An isoleucine flanked by two threonines on a target loop was the landmark of this site, contacted in the starting nanobody complex by CDR2, CDR3 and the framework. The target was a BFN domain-containing protein from Methanocella, possibly a single domain of it.

Target sequence: MSDYVPVKVRGVYFVSTITGPQAVVFIAADNERMVPIYIGLAEAISIDIALRNETTPRPMTHDLMKSVMDNFNIRIDRIIIDDLDEQVFYARLMLKDTDKEIEIDARPSDCIALAVRMNASIFIDPEIFDKVAVDRKDIEAAGNLEEFFE

Starting nanobody: QVQLVESVGGLVQPGDSLRLSCAASGPTFSRYNFAWFRQVPGKEREFVSHIWFFGFTEYADSVEGRFTISRDSAKRTVYLQMNTLAPEDTAAYYCAAVDASKSQSVDEEYYDSWGQGTLVTVSS

Modelled complex:
């Protein structure tokens, strides 16, 4: 069995592109390199709000999902990002209750939004990490990346 | 600062595939964004594809789904895989580059390095 690499969510950014604003979430195993994952703007806002430990006037979709899981005593056991087709990442959401574990195919954006809210562990295939990781200093120097700020 | 050399293009039939490469020399390949443009004689140069230093790609509507841009840091090379070629794809193709620290819209003045161009002809 390959050893998946544990990662942490480092932040979300706007990316100024030819077709307009896009969003990227960065995850990292160390302080030198980060993996960019392209996500929707709504999902990026959800992740950013959760990272900042902020609340909204009404619960967001991911807040509702957390509430449903909490009320049925369902936990996220782990999230595994282990497939990449061109630029599309695939994730597995591993859910657990007292009796069994269930794997759900899910978007990395939704998995991350839930993981930040529920303090769940995220893992990535090391071959994928090494293939797509970008040096942190190049991210910091880029002129088309903008952090989410109020 | 970055010097760009495109591969030799070619003459192909409709429906064929062709892969262009752009060798980039210079100090900081990892910090550059790259693009492909094309120009039909007598017309304005048009945007084809862009790849950001962090791997995000964008395409003109006319080529989306048929063309794929990619980069290989070890080989310091940018590629354009062109599938399902049609006569309207006939053009001189140009590789372009810009330091990622430059924050502006994609237009010809945004890119500070350009290749010499390579001709791709799709027979009619």
């Amino acid at each position: 069995m390959s050893d998946y690499v544990p990662v942490k969510v480092r932040g979300v950014y706007f990316v100024s592109t030819i077709t307009g604003p896009q969003a990227v979430v960065f995850i990292a195993a160390d302080n030198e390199r980060m993996v960019p994952i392209y996500i929707g703007l709504a999902e990026a806002i959800s992740i950013d709000i959760a990272l900042r430990n902020e609340t909204t006037p009404r619960p967001m979709t991911h807040d509702l999902m957390k509430s449903v899981m909490d009320n049925f005593n369902i936990r996220i056991d782990r999230i595994i990002i282990d497939d990449l087709d061109e630029q599309v990442f695939y994730a597995r959401l591993m859910l657990k209750d007292t009796d069994k574990e269930i794997e759900i195919d899910a978007r990395p954006s939704d998995c991350i939004a839930l993981a930040v809210r529920m303090n769940a562990s995220i893992f990535i295939d090391p071959e994928i990490f090494d293939k797509v990781a970008v040096d942190r200093k190049d991210i910091e120097a880029a002129g088309n990346l903008e952090e989410f700020f109020e | 600062q970055v010097q760009l050399v495109e591969s030799v293009g070619g003459l192909v039939q409709p429906g064929d595939s062709l892969r262009l490469s752009c060798a980039a020399s210079g100090p900081t390949f990892s910090r550059y964004n790259f693009a492909w443009f094309r120009q039909v004689p007598g017309k304005e140069r048009e945007f084809v594809s862009h790849i950001w230093f962090f791997g995000f790609t964008e395409y003109a509507d006319s080529v989306e789904g048929r063309f794929t841009i990619s980069r290989d840091s070890a080989k310091r090379t940018v590629y354009l895989q062109m599938n399902t070629l049609a006569p309207e794809d006939t053009a001189a193709y140009y590789c372009a580059a810009v330091d990622a620290s430059k924050s502006q819209s994609v237009d010809e003045e945004y890119y500070d390095s350009w290749g010499q161009g390579t001709l791709v002809t799709v027979s009619s």

All structures and changes in binding described here were computed, and none was checked by experiment. Numbering runs sequentially along each chain rather than following an antibody scheme. Every edit was made in the binder and compared with the best design so far, called the parent sequence.

At the start, the binder's CDR2 aromatics W52, F53, F54 and F56 lay across the target's T17 loop, the strand residues V15, Q22, P36 and Y38, and the helix bearing D138, I139 and A142. CDR1 met target D138, while CDR3 reached target I18 and G143.

## Trial 1: F56Y

F56Y, in CDR2, was predicted to be tolerated, scoring about level with the parent sequence. Like phenylalanine, the tyrosine lay against target T17, Q22 and Y38 and kept the backbone hydrogen bond to Y38. It added a hydrogen bond to Q22, but such a bond may only repay the cost of stripping water from both partners. The edit was not kept.

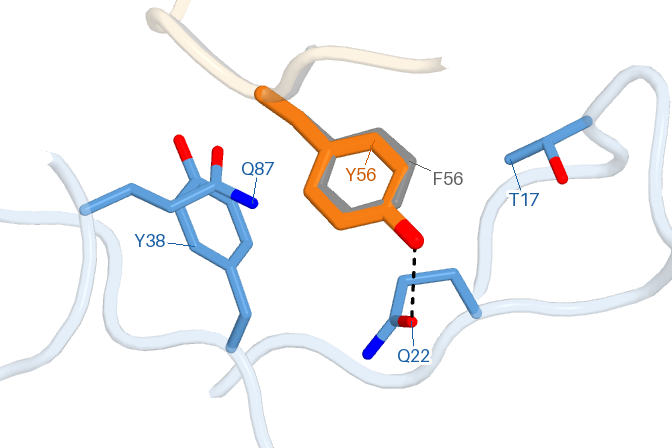
F56Y near target T17, Q22 and Y38, with the old side chain in gray, the new one in orange and target residues in blue. Each close-up shows one of several predicted models, with close polar atoms joined by dashes; some don't hold up in repeat predictions, and the text doesn't count them.

## Trial 2: F56H

With F56H, predicted binding was stronger. The smaller, more polar ring stayed against target T17 and Q22 but let go of Y38, and the nanobody shifted. Binder S30 gained contact with target V134 and a hydrogen bond to the D135 backbone, and binder F53 reached target V15. Meanwhile, binder F47 and H50 left target I18, and binder W52 left target N144. Histidine plausibly suited its polar neighbors, though the gain may have come from the new pose as a whole. F56H entered the parent sequence.

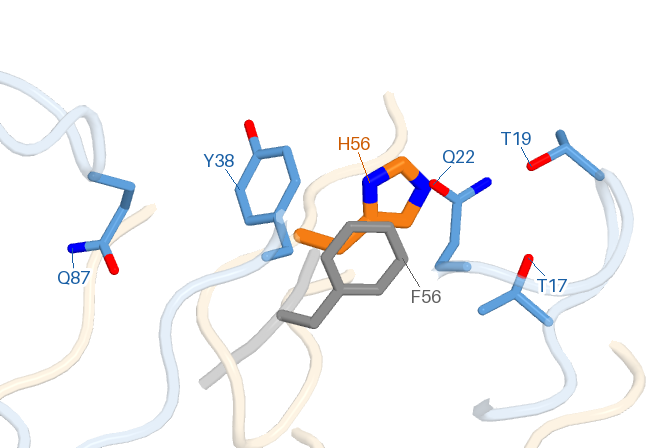
F56H beside target T17, T19, Q22 and Y38.

## Trial 3: H56L/Q104L/V106I

H56L/Q104L/V106I scored far below the parent sequence. No reliable binding mode emerged, so there were no new contacts to read. Previously, H56 had rested on target T17 and Q22, while in CDR3, Q104 had grazed target I18 and V106 had sat against it. All three replacements were aliphatic, but the loss could not be assigned to any one of them. The set was discarded.

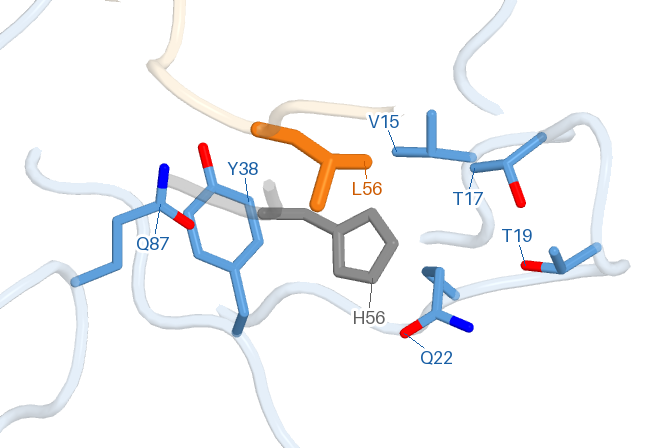
H56L with target T17, T19, Q22 and Y38.

## Trial 4: V106W

V106W was predicted to be highly damaging. Valine had made a compact hydrophobic contact with target I18, and with tryptophan the complex could not be placed with confidence. The much larger indole may not have fitted between CDR3 and the target loop. Valine stayed.

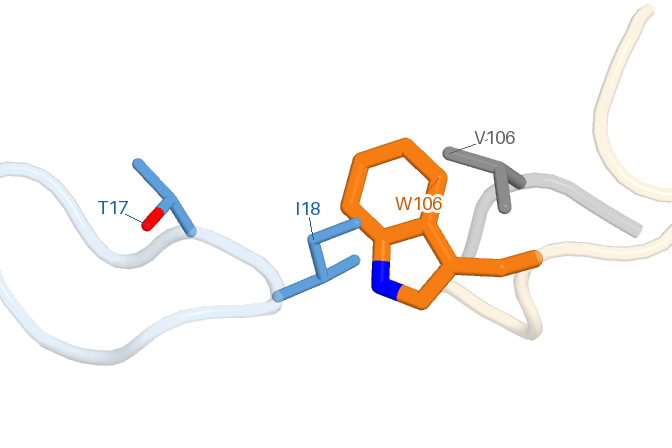
V106W laid onto the earlier design's pose, next to target T17 and I18.

## Trial 5: F53M

Predicted affinity decreased with F53M in CDR2. Phenylalanine had occupied a hydrophobic patch formed by target V15, F26 and I139, whereas methionine lay along the helix at D138 and A142. Binder F54 picked up target F26, V134 and I139 but gave up Q22 and V24, and binder E58 lost its packing on target I18. In this background, the neighboring ring apparently took over part of the patch at the expense of its own contacts. The edit was not adopted.

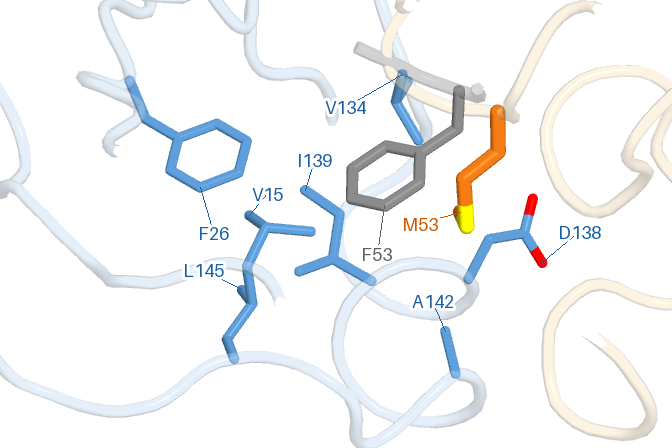
F53M among target V15, F26, D138, I139 and A142.

## Trial 6: A100S

For A100S, in CDR3, predicted binding was much weaker. Alanine had hydrogen-bonded through its backbone to target N144, and the serine variant gave no dependable pose. Serine could make the same backbone bond, so the contacts did not explain the loss. The parent sequence was unchanged.

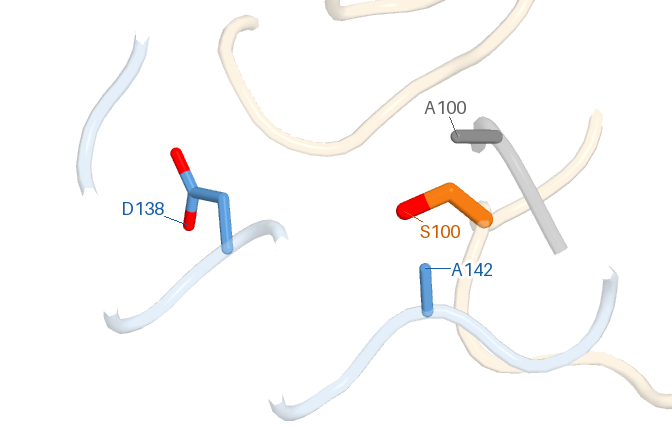
A100S near target D138 and A142.

## Trial 7: W52M

W52M, in CDR2, brought a large decrease in predicted affinity. The tryptophan had lain against target T17, and with methionine the model found no convincing complex. A flat, rigid ring may have supported the target loop in a way that a flexible chain could not. The edit was dropped.

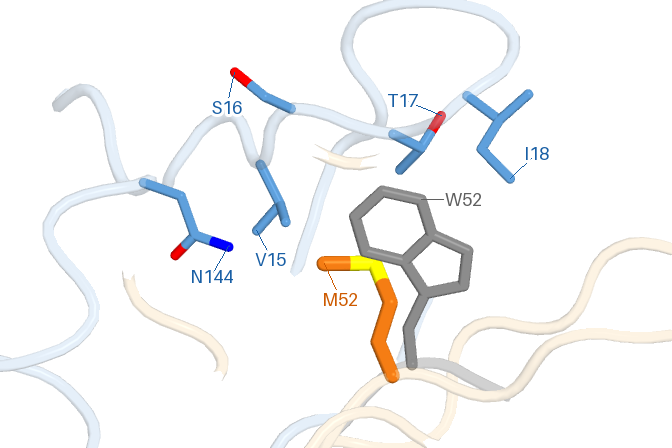
W52M beside target S16, T17 and I18.

## Trial 8: I51T

The CDR2 edit I51T scored far below the parent sequence. Isoleucine had contacted target Q87, while threonine left the pose uncertain. This position often also packs into a nanobody's own core, so a smaller, polar residue may have unsettled CDR2. Isoleucine was retained.

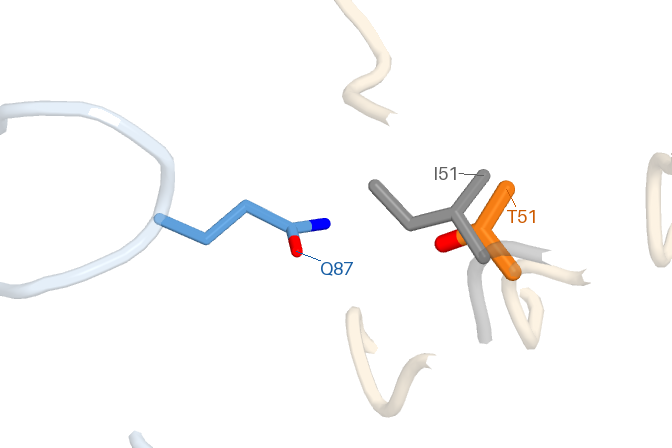
I51T with target Q87.

## Trial 9: S30W/F54W/H56Y

Together, S30W/F54W/H56Y were predicted to be severely damaging, and no trustworthy pose remained. In CDR1, S30 had touched target V134 and hydrogen-bonded to D138 and the D135 backbone. F54 had nestled among target V15, Q22, V24, P36 and Y38, with H56 against T17 and Q22. Every edit added bulk, making crowding a reasonable guess. Tyrosine at 56 had been tolerated in trial 1, which cast more suspicion on the tryptophans without isolating either. None was carried forward.

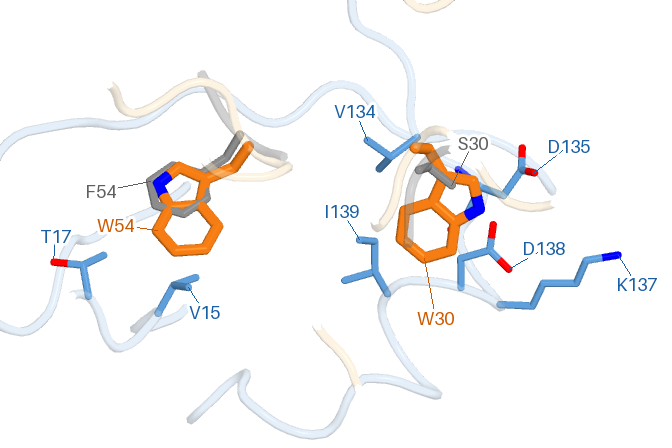
F54W and S30W laid onto the earlier design's pose, with target V15, T17, V134, D135 and D138.

## Trial 10: W52Y

W52Y made predicted binding much stronger. Tyrosine preserved the contact with target T17, extended it to I18 and formed a hydrogen bond to the I18 backbone. It probably suited this loop by combining an aromatic face, which methionine had lacked, with a hydroxyl able to reach the main chain. Elsewhere, binder S30 traded its hydrogen bond to target D138 for packing on D135 and D138, and binder E58 lost a hydrogen bond to target T19. W52Y joined F56H in the parent sequence.

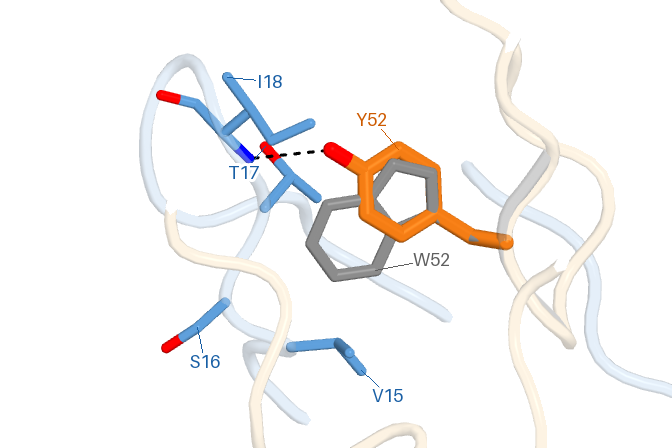
W52Y next to target S16, T17 and I18.

## Trial 11: S30A

Predicted affinity fell sharply with S30A. Serine had rested on target V134, D135 and D138 and hydrogen-bonded to the D135 backbone, but alanine kept only V134. Further away, binder F53 lost target F26, binder F54 lost target Q22, and framework S73 lost its bond to the target A133 backbone, although framework T68 gained target E86. The hydroxyl seemed to help hold this particular arrangement together. The edit was set aside.

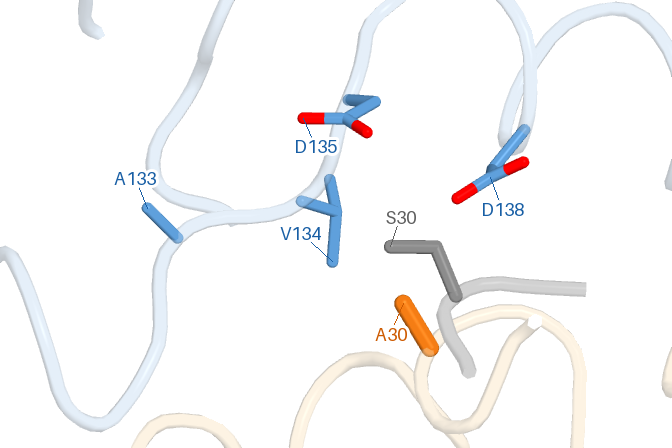
S30A near target V134, D135 and D138.

## Trial 12: S30I/I51L/V106T

The combination S30I/I51L/V106T scored far below the parent sequence and yielded no credible pose. It removed the serine hydroxyl beside target D135, reshaped the side chain against target Q87 and put a polar group next to target I18. Any of these could have contributed, and all three were discarded.

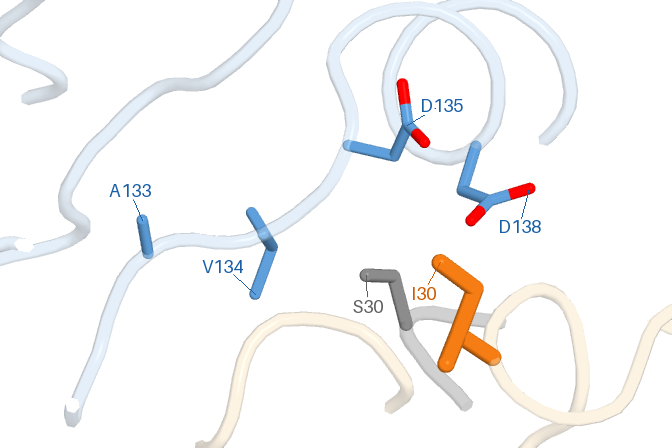
S30I with target V134, D135 and D138.

## Trial 13: T28G/R31Y/E58D

With T28G/R31Y/E58D, predicted binding was far weaker. In CDR1, T28 had contacted target D138, whereas glycine made no consistent contact. R31 had lain on target D138 and A142; tyrosine kept these, added V134 and I139, and hydrogen-bonded to N144. In CDR2, aspartate at 58 only brushed the target loop, much as glutamate had. Binder F53 gained target P36 and V134 but lost I139, and binder S30 lost its packing on target D135 and D138. Removing a positive charge near an acidic helix may have outweighed the tyrosine's wider reach, though the edits were not separated. The parent sequence stood.

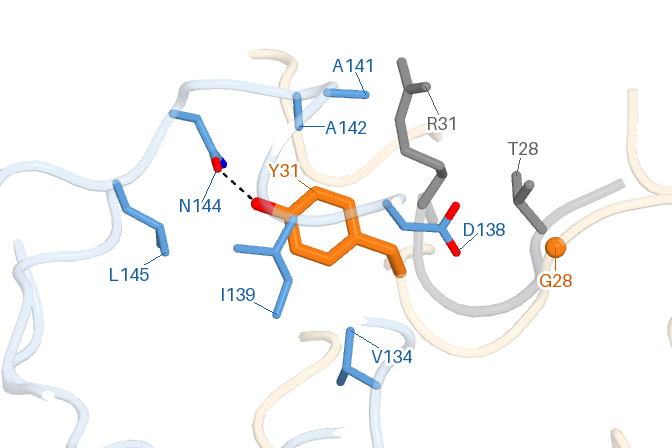
R31Y and T28G by target V134, D138, I139, A142 and N144.

## Trial 14: F54Y

On its own, F54Y was predicted to be very damaging. Phenylalanine had contacted target V15, T17, Q22, V24, P36 and Y38, and tyrosine retained only V15, P36 and Y38, with no hydrogen bond to the target. Binder F53 also lost target V15, and binder S30 exchanged its packing on target D135 and D138 for a hydrogen bond to D138. With these neighbors, the added hydroxyl apparently displaced the ring without finding a partner. The edit was not kept.

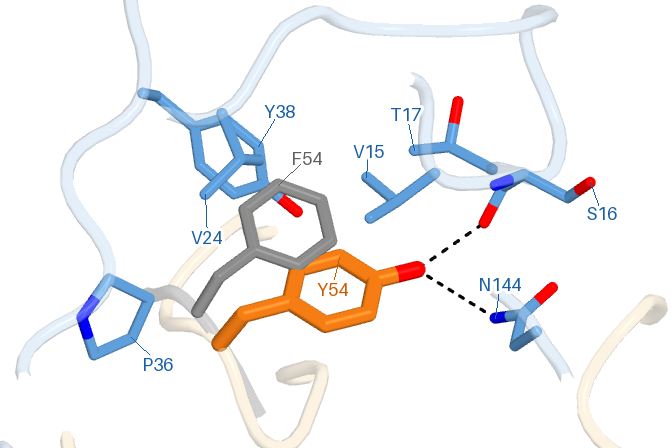
F54Y among target V15, T17, V24, P36 and Y38.

## Trial 15: S30G/F53M/F54Y

Predicted affinity increased with S30G/F53M/F54Y. Glycine gave up serine's bond to the target D135 backbone and only skimmed V134 and D138. As in trial 5, M53 left target V15, F26 and I139 for D138 and A142. Y54 left target T17, Q22, V24 and Y38, kept V15 and P36, and gained F26, I139, L145 and N144, hydrogen-bonding to the last. Binder T68 gained target E86, while binder Y52 lost its packing on target I18 and binder A100 lost its bond to N144.

F53M and F54Y had each scored below their parent sequences when made alone. The likeliest reading was that methionine vacated the hydrophobic patch, letting tyrosine fill it and satisfy its hydroxyl. Glycine may have eased the rearrangement, but its share was not isolated. All three edits were carried forward.

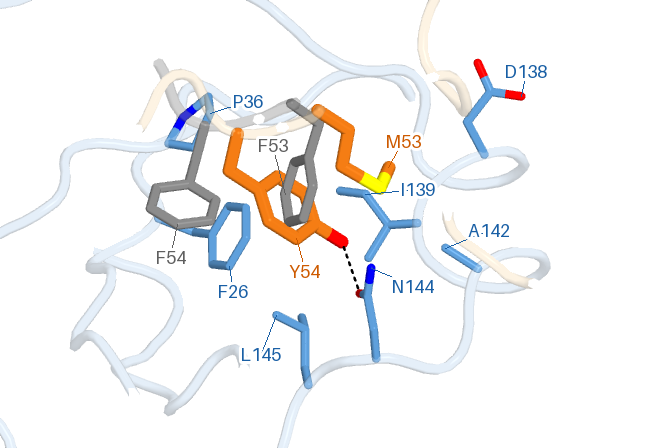
F54Y and F53M with target F26, P36, D138, I139, A142, N144 and L145.

## Trial 16: T28I/Y52D/T57L

T28I/Y52D/T57L scored far below the parent sequence, with no well-defined complex. T28 had hydrogen-bonded to target D138, Y52 had lain on target T17 and bonded to the I18 backbone, and T57 in CDR2 had only just reached target Q87. Replacing the ring at 52 with a short, charged side chain was a natural suspect given trial 7, but the other edits could also have mattered. The set was rejected.

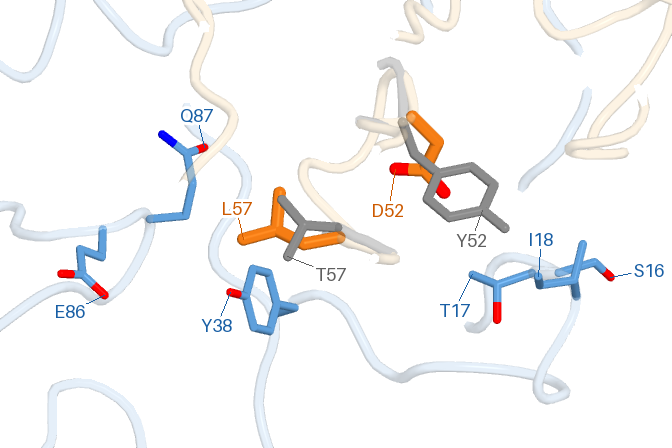
Y52D and T57L laid onto the earlier design's pose, with target T17, I18, E86 and Q87.

## What the predictions favored

The best design came from trial 15 and carried S30G/W52Y/F53M/F54Y/F56H. Its predicted binding was much stronger than that of the starting nanobody, and its interface was modelled with confidence.

Final sequence: QVQLVESVGGLVQPGDSLRLSCAASGPTFGRYNFAWFRQVPGKEREFVSHIYMYGHTEYADSVEGRFTISRDSAKRTVYLQMNTLAPEDTAAYYCAAVDASKSQSVDEEYYDSWGQGTLVTVSS

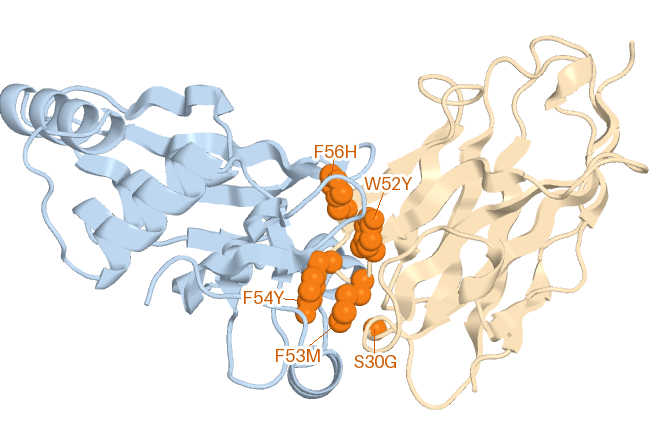
The whole final complex, with the target in pale blue, the binder in pale orange and the side chains that differ from the start as orange spheres.

CDR2 carried the heart of the interface. The predictions favored tyrosine at binder position 52, against target T17 and bonded to the I18 backbone, and histidine at 56, beside target T17, Q22 and Y38. The target's hydrophobic patch around V15, F26 and I139 was best served by an aromatic ring, finally binder Y54 with its bond to target N144. That tyrosine was favored only in the company of M53 and G30, so these positions were best treated as a unit.

Around this core, the favored design kept binder T28 and R31 at target D138, hydrophobic I51 at target Q87, compact V106 at target I18, and alanine at 100. Framework T68 met target E86, and framework residues 72 to 74 met target D130, K131 and A133, though these binder positions were never varied.

The predictions argued against losing the ring at 52, placing tryptophan at 106, making 51 or 100 polar, and changing 53 or 54 alone. At 30, they disfavored alanine and every combination with a bulky residue, leaving serine for the earlier arrangement and glycine for the final one.